The target was complement factor H-like isoform X3 from leaf-nosed bats (Phyllostomidae), possibly a single domain of the protein: MPNMLLSLISVIVTLWVSQAHGQETTCDPPTIAHGLYTQNRTKYRLEDVITYRCDNGFSPLTRRNETRCTDGGWAPPPRCILKSCEFPEIKHGVLYREDVYRKHFPTPVGQWYYYACEDYYVTPLTQLNWATITCTPEGWSPKVPCLRSVCKRYLPS

The starting design was a 93-residue minibinder: MAERDAAEEFLKALDEDPSPEAADFALWWIKRNYSGGSVSSLRELYRALKKLVKELKNPENRRRFRKVLREIKRFIRRLARRRRLRRFFRIFR

Modelled complex:
């Protein structure tokens, strides 16, 4: 009777080891918010690569549009974030509270800031000495935030 | 008078902006544009803005801009104190 129990335990251990040994590291299909990829498998094997594209106004977190299945998951992370802008150089003007905001750059697309122009400079749209500057997918808008004026202006007309 | 009109039009434009940042920007802009002004001109500005804020249609901006008015009043008091001190030291030289 003891030999049969040991034999059954040995068979169970052998089956368990065989089952564990036969598994391959795989990755589930990644979910990429604000992005897409064309290869749609139910599983990916170790070292498989996905090339993905982010939606308009988004770019890859790591500036790479490829991700690789690893034993730690997808690396680098396949994430699409809003495109960002570096701190704006406002010629003949100053960003509101730039001493506070500078450390929070780069800033994502859609973010805007107040700014003011020096005397005898005006903003392109309103012809005032203040406006907002906005981070867009094409960079800062307006592209020339302060334009020379022949007179000192704070308001329209 | 053009400077007072500019500040009034500035606050009217910001009243249309629902951002809480607008009030802080308003204070910064006024200080930047009026830091070299006389105490008397700043007091005139304060009185005009106080009247304007009562007439604003957006209740959140009325509340926020009342805070701006308090800060402008404090700013004027500090300038008036420094002006008295400078006058005092000139007399004793």
């Amino acid at each position: 009777m003891p030999n049969m129990l040991l034999s059954l335990i040995s068979v169970i251990v052998t089956l368990w080891v065989s089952q564990a040994h036969g598994q391959e590291t795989t990755c589930d299909p990644p979910t990429i918010a604000h992005g897409l990829y064309t290869q749609n498998r139910t599983k990916y094997r170790l070292e498989d690569v996905i090339t993905y594209r982010c939606d308009n106004g988004f770019s890859p977190l790591t500036r790479r549009n490829e991700t690789r299945c690893t034993d730690g998951g997808w690396a680098p992370p396949p994430r699409c974030i809003l495109k960002s802008c570096e701190f704006p150089e406002i010629k003949h003007g100053v960003l509101y509270r730039e001493d506070v905001y500078r450390k929070h750059f780069p800033t994502p697309v859609g973010q805007w800031y107040y700014y003011a122009c020096e005397d005898y400079y005006v903003t392109p749209l309103t012809q005032l000495n203040w406006a907002t500057i906005t981070c867009t997918p094409e960079g800062w808008s307006p592209k020339v935030p302060c334009l020379r004026s022949v007179c000192k202006r704070y308001l329209p007309s | 008078m053009a400077e007072r009109d500019a500040a009034e039009e500035f606050l009217k434009a910001l009243d249309e902006d629902p951002s809480p940042e607008a009030a802080d920007f308003a204070l910064w802009w006024i200080k930047r544009n009026y830091s070299g002004g006389s105490v008397s001109s700043l007091r005139e500005l304060y009185r005009a803005l106080k009247k304007l804020v009562k007439e604003l249609k957006n209740p959140e901006n009325r509340r926020r801009f009342r805070k701006v008015l308090r800060e402008i009043k404090r700013f004027i008091r500090r300038l008036a104190r420094r002006r008295r001190l400078r006058r005092f030291f000139r007399i004793f030289r």

The site on the target comprised strand residues, including Val94, Trp112, Tyr114, Ala116 and Trp130, and loop residues, including Tyr96, Asn129 and Tyr154. The starting binder approached this largely aromatic surface with its first two helices and the loop between them. All structures and effects described here were computed, with predicted complexes assessed at the interface, and none was measured. Each step modified the best design so far, termed the baseline, and was compared with it.

In step 1, changing phenylalanine 25 to tyrosine within the binder decreased its predicted affinity. Phe25, in helix 2, had rested against target Tyr96, Tyr114 and Trp130 and made a backbone hydrogen bond to Tyr96. The variant could not be placed reliably on the target, so its contacts were unknown. The added hydroxyl may have been hard to accommodate among these rings. Phe25 was retained.

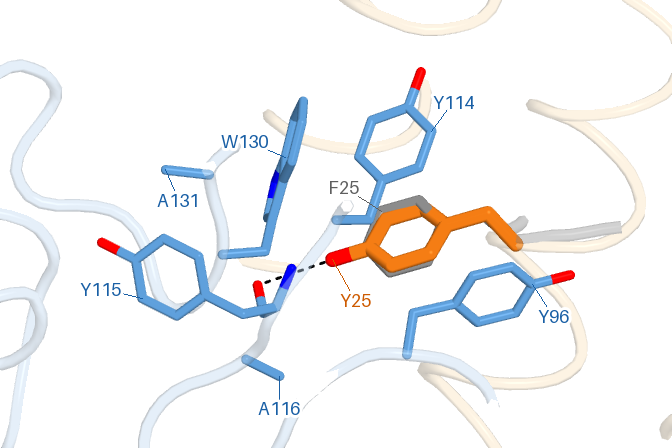
Phenylalanine 25 to tyrosine near target Tyr96, Tyr114 and Trp130, with the old side chain in gray, the new one in orange and target residues in blue. Here and below, any dashes link polar atoms that lie close in one sampled model; only those that persist from model to model count as bonds in the text.

In the step 2 variant, serine 19 to alanine with aspartate 24 to glutamate, the modelled interaction was weakened. Loop residue Ser19 had touched target Trp112, and Asp24 in helix 2 had made a backbone hydrogen bond to target Tyr96. No dependable binding mode emerged, and the effects of removing a hydroxyl and lengthening an acid could not be separated. Both substitutions were discarded.

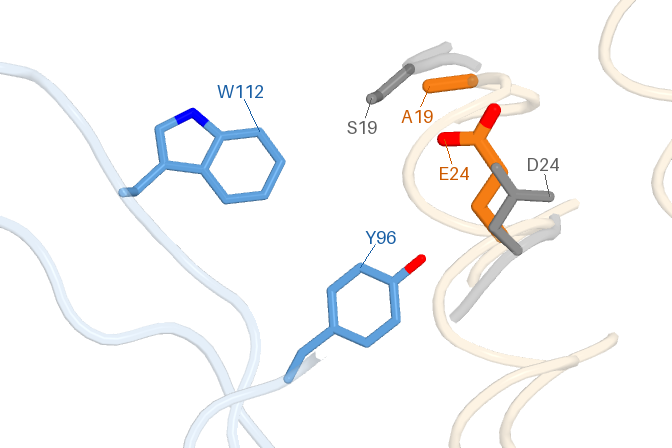
Serine 19 to alanine and aspartate 24 to glutamate, with target Tyr96 and Trp112.

For step 3, alanine 6 to methionine with phenylalanine 25 to lysine, predicted binding was lower. Ala6 in helix 1 had lain against target Tyr154, and Phe25 within the target's aromatic cluster. The variant's position was uncertain. A charged amine was plausibly a poor replacement for the nonpolar ring, although the bulkier methionine could also have contributed. The baseline was unchanged.

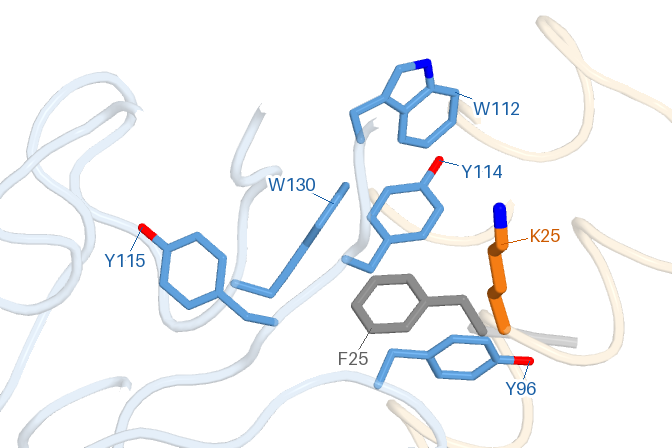
Phenylalanine 25 to lysine, with target Tyr96, Tyr114 and Trp130.

The binder bearing glutamate 9 to aspartate, in step 4, was predicted to outperform the baseline. This substitution shortened a helix 1 side chain while keeping its charge. Neither residue touched the target consistently in these models, so the contacts did not explain the gain. Asp9 was carried forward.

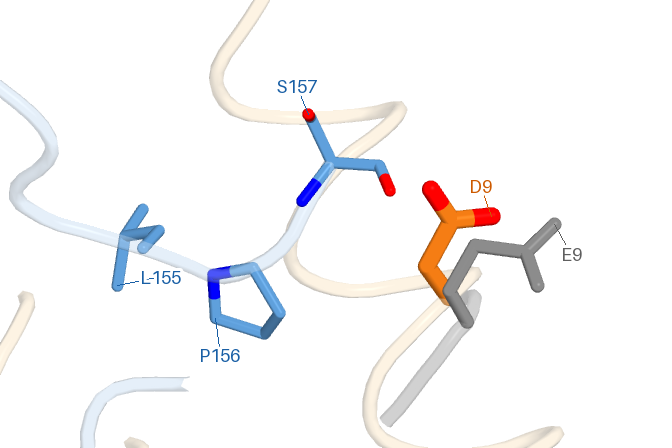
Glutamate 9 to aspartate, with target Leu155, Pro156 and Ser157.

Carrying phenylalanine 10 to isoleucine, the step 5 complex appeared more stable than the baseline in the prediction. Phe10 in helix 1 had leaned on target Trp130, whereas Ile10 made no lasting contact with the target. That ring contact was therefore dispensable. The smaller hydrophobic side chain may have let the helix settle more favorably, though the contacts did not show this. Ile10 joined the baseline.

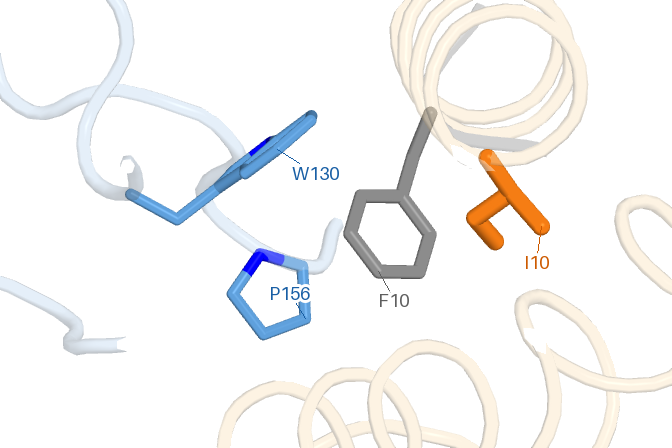
Phenylalanine 10 to isoleucine, with target Trp130 and Pro156.

Introducing tyrosine 34 to methionine and serine 38 to histidine in step 6 greatly decreased the predicted affinity. In the baseline, Tyr34 of helix 2 lay against target Pro156, and loop residue Ser38 grazed target Ser157. The variant had no well-defined placement. Aromatic rings stack well on proline, so losing that pairing was one possible cause, and crowding by histidine was another. Neither substitution was kept.

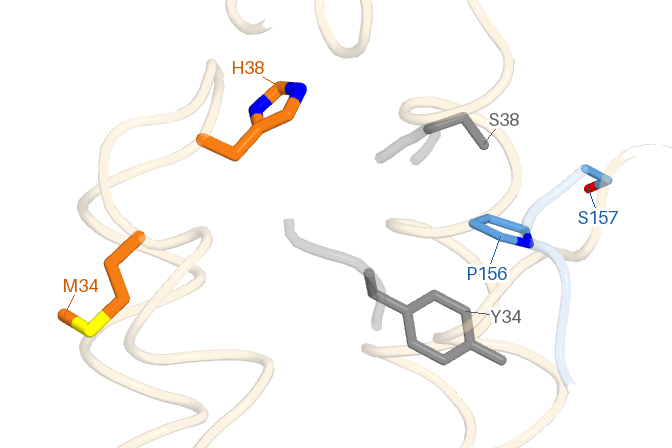
Tyrosine 34 to methionine and serine 38 to histidine, laid onto the earlier design's pose, with target Pro156 and Ser157.

In step 7, changing asparagine 33 to glutamine and phenylalanine 65 to alanine within the binder increased its predicted affinity. Asn33 in helix 2 had by then only brushed target Asn129 and Pro156. The longer Gln33 lightly touched target Asp119, Asn129, Lys152 and Tyr154, and binder Arg32 gained a contact with target Val94. Position 65, in helix 4, had no persistent target contact in either form. The amide's longer reach may have suited this polar patch, but neither substitution was tested alone. Both were adopted.

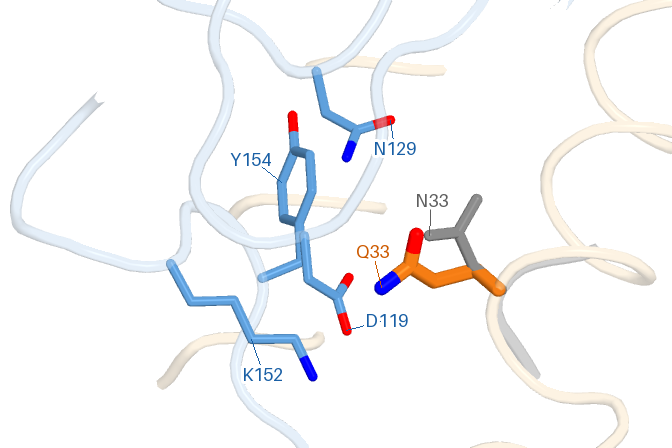
Asparagine 33 to glutamine, with target Asp119, Asn129, Lys152 and Tyr154.

In the step 8 variant, arginine 32 to proline, the predicted interaction was severely weakened. Arg32 had rested on target Val94 and hydrogen-bonded to the backbone of target Cys117. The variant could not be docked with confidence. Proline lacks arginine's reach and hydrogen-bond donors, and it probably also distorted helix 2, which supplied much of the interface. Arg32 stayed.

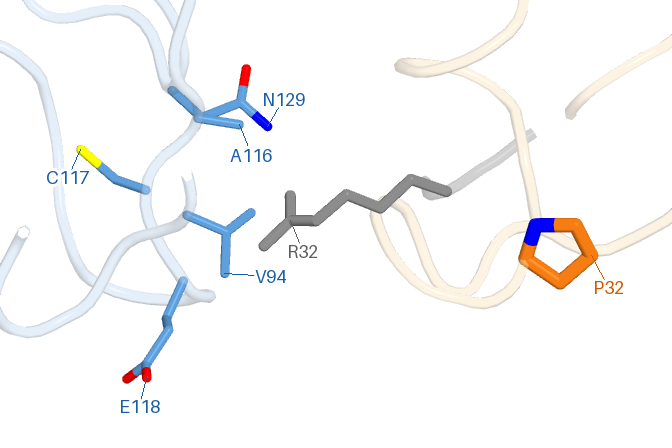
Arginine 32 to proline, with target Val94, Ala116 and Cys117.

For step 9, aspartate 17 to asparagine with lysine 67 to glutamine, computed binding was lower. Loop residue Asp17 had hydrogen-bonded to target Tyr114, which Asn17 only grazed. Position 67, in helix 4, did not engage the target before or after. A neutral amide generally accepts a tyrosine's hydrogen bond less strongly than a carboxylate, which may have mattered here, but an indirect effect of Gln67 could not be excluded. The pair was dropped.

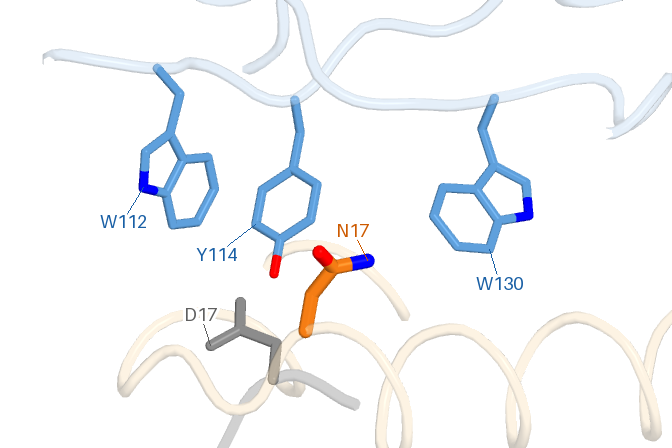
Aspartate 17 to asparagine, with target Trp112, Tyr114 and Trp130.

The binder bearing arginine 32 to tyrosine, in step 10, was predicted to underperform the baseline. Tyr32 kept the contact with target Val94 and also lay against target Ala116, but the hydrogen bond to the target's Cys117 backbone was lost. Nonpolar contact apparently did not replace what the long, flexible, charged arginine offered. The baseline kept Arg32.

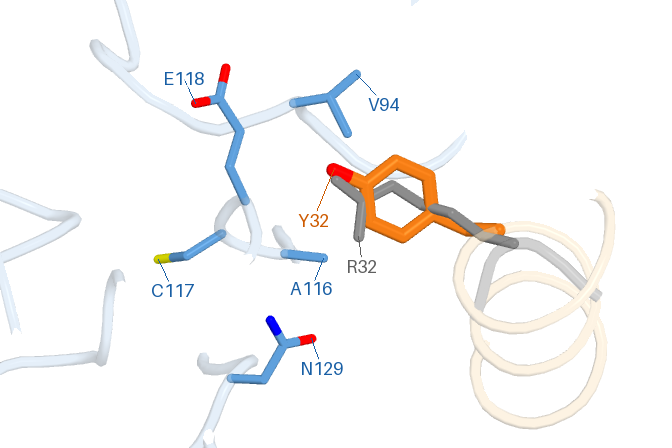
Arginine 32 to tyrosine, with target Val94, Ala116 and Cys117.

Carrying alanine 2 to serine and phenylalanine 25 to histidine, the modelled step 11 complex appeared much less stable than the baseline. Ala2 in helix 1 had made only glancing contact with target Tyr154 and Leu155, while Phe25 sat against target Tyr96, Tyr114 and Trp130. No reliable arrangement was found for the variant, and it was set aside. Ser2 may have contributed, but histidine, like tyrosine and lysine, brought polar atoms to a position that seemed to need a purely nonpolar ring.

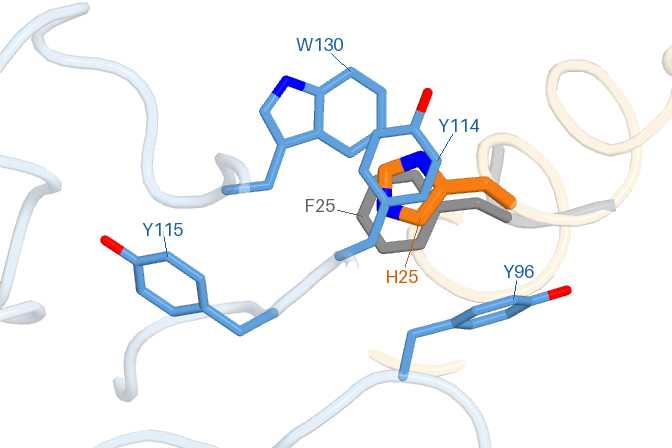
Phenylalanine 25 to histidine, with target Tyr96, Tyr114 and Trp130.

Introducing arginine 64 to phenylalanine in step 12 left the predicted affinity essentially unchanged. Neither side chain at this helix 4 position made sustained contact with the target, consistent with tolerance of a large chemical change away from the site. The substitution was not carried forward.

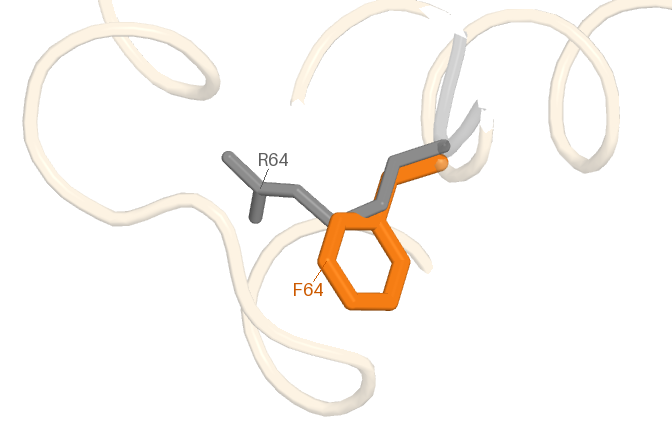
Arginine 64 to phenylalanine, with no target residue close enough to be drawn.

In step 13, changing glutamate 3 to proline and aspartate 9 to glutamate within the binder decreased its predicted affinity. In the current baseline, Asp9 formed a salt bridge with target Arg153 and both hydrogen-bonded to and rested against target Tyr154. The restored Glu9 touched target Leu128 instead, and Pro3 lost the light contacts of Glu3 with target Leu155 and Ser157. Binder Gln33 gained a hydrogen bond to target Asn129, but binder Ala6 and Trp29 lost contact with target Tyr154, as did binder Arg32 with target Val94. Together with step 4, this suggested that the shorter acid fitted better, although proline may also have disturbed helix 1. Both substitutions were rejected.

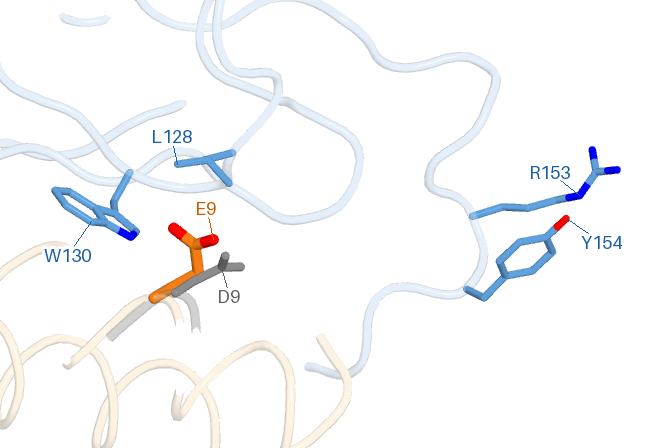
Aspartate 9 to glutamate, with target Leu128, Arg153 and Tyr154.

In the step 14 variant, valine 53 to alanine with glutamate 71 to glycine, the predicted interaction was strengthened. These positions, in helices 3 and 4 respectively, had no regular target contact before or after. The contacts thus offered no explanation, and neither substitution could be credited alone. Both entered the baseline.

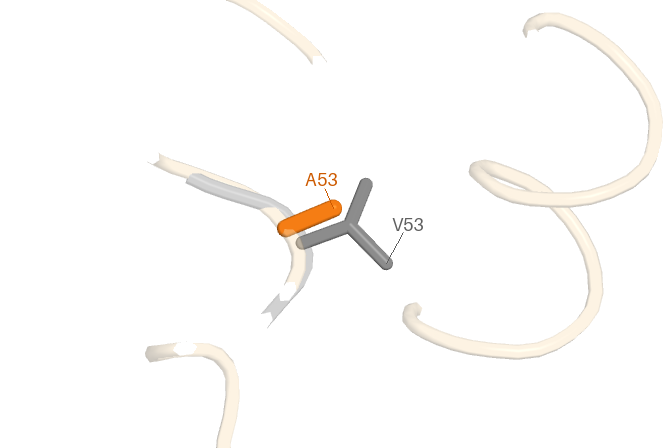
Valine 53 to alanine, with no target residue close enough to be drawn.

For step 15, glutamate 3 to aspartate with arginine 32 to glutamine, predicted binding was lower. Glu3 had hydrogen-bonded to target Ser157 and Arg32 had contacted target Val94, but neither replacement held a contact with the target. Binder Trp29 also stopped resting against target Asn129. Both new side chains were shorter and may have lacked the necessary reach, though their effects were not separated. The baseline stood.

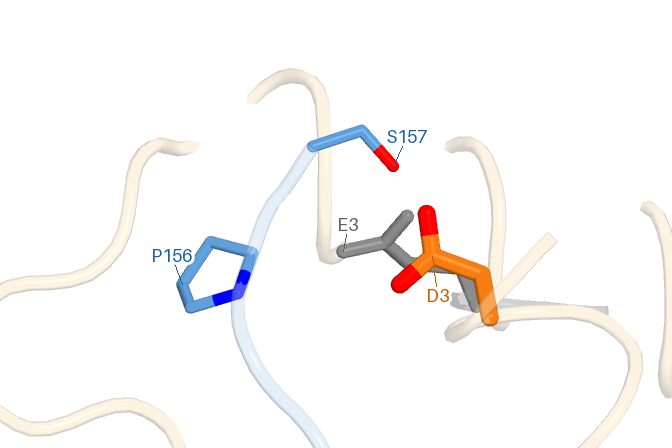
Glutamate 3 to aspartate, with target Pro156 and Ser157.

The binder bearing alanine 13 to glutamate and aspartate 17 to asparagine, in step 16, was predicted to perform like the baseline. Ala13 in helix 1 had only skimmed target Trp130, whereas Glu13 lay against target Tyr114 and Trp130 and hydrogen-bonded to Tyr114. Asn17 kept the hydrogen bond to Tyr114 but lost the close packing that Asp17 had with it. In light of step 9, the new carboxylate may have compensated for the one removed. The pair was not adopted.

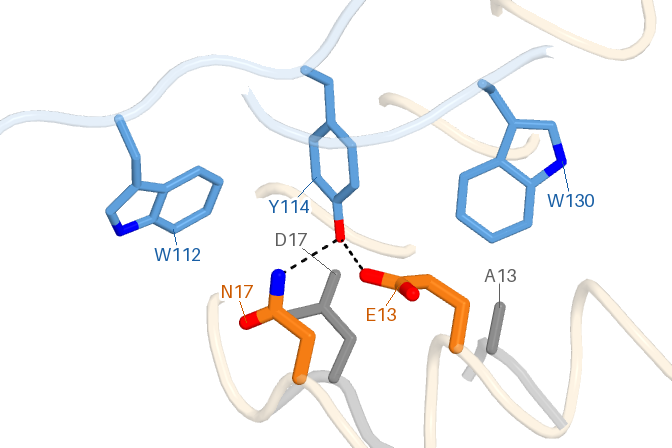
Alanine 13 to glutamate and aspartate 17 to asparagine, with target Trp112, Tyr114 and Trp130.

Carrying methionine 1 to serine, the step 17 complex appeared about as stable as the baseline in the prediction. The binder's first residue made no consistent target contact in either form. Neighboring Ala2 gained a contact with target Leu155, without evident benefit, and Met1 was retained.

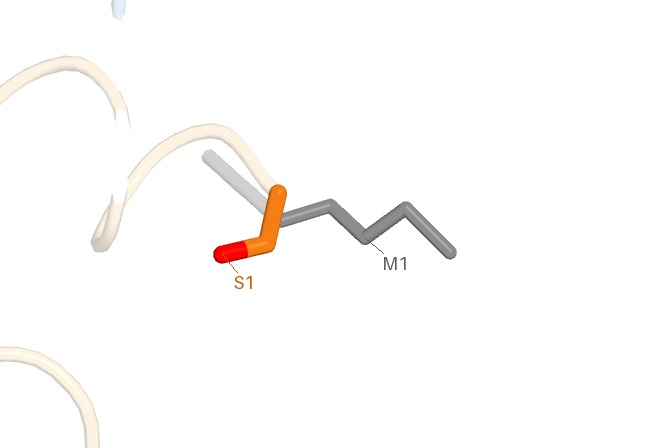
Methionine 1 to serine, with no target residue close enough to be drawn.

The best design overall was the one from step 14: MAERDAAEDILKALDEDPSPEAADFALWWIKRQYSGGSVSSLRELYRALKKLAKELKNPENRRRARKVLRGIKRFIRRLARRRRLRRFFRIFR

It differed from the starting binder by Asp9, Ile10, Gln33, Ala53, Ala65 and Gly71. Its predicted binding was far better than at the start, and its interface was modelled with confidence.

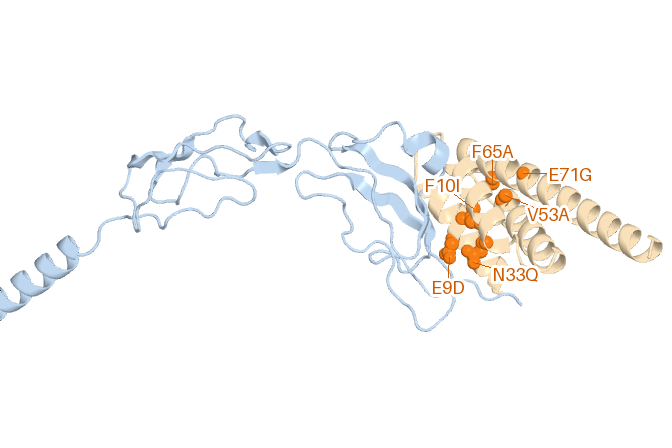
The whole final complex, with the target in pale blue, the binder in pale orange and the side chains that differ from the start as orange spheres.

For this target, the predictions favored an aromatic core on binder helix 2. Phe25 met target Tyr96, Tyr114 and Trp130, while Trp28 covered target Val94, Tyr96 and Ala116. Trp29 lay against target Trp130 and Tyr154 and hydrogen-bonded to target Asn129. Neither binder tryptophan was varied, so their importance was inferred from contacts alone. On the same helix, the favored design had a long, charged arginine at position 32, beside target Val94, and a glutamine at 33, hydrogen-bonded to target Asp119.

Around this core, the predictions favored acids of suitable length: the short Asp9 for target Arg153 and Tyr154, the longer Glu3 for target Ser157, and a carboxylate near target Tyr114, supplied by Asp17. Isoleucine was preferred to phenylalanine at binder position 10. The binder's Ala6, Ser19 and Glu21 completed the interface, meeting target Tyr154, Trp112 and Tyr101 respectively. The predictions disfavored polar or charged groups at position 25, replacement of Arg32, especially by proline, and the paired substitutions at positions 19 and 24 or 34 and 38.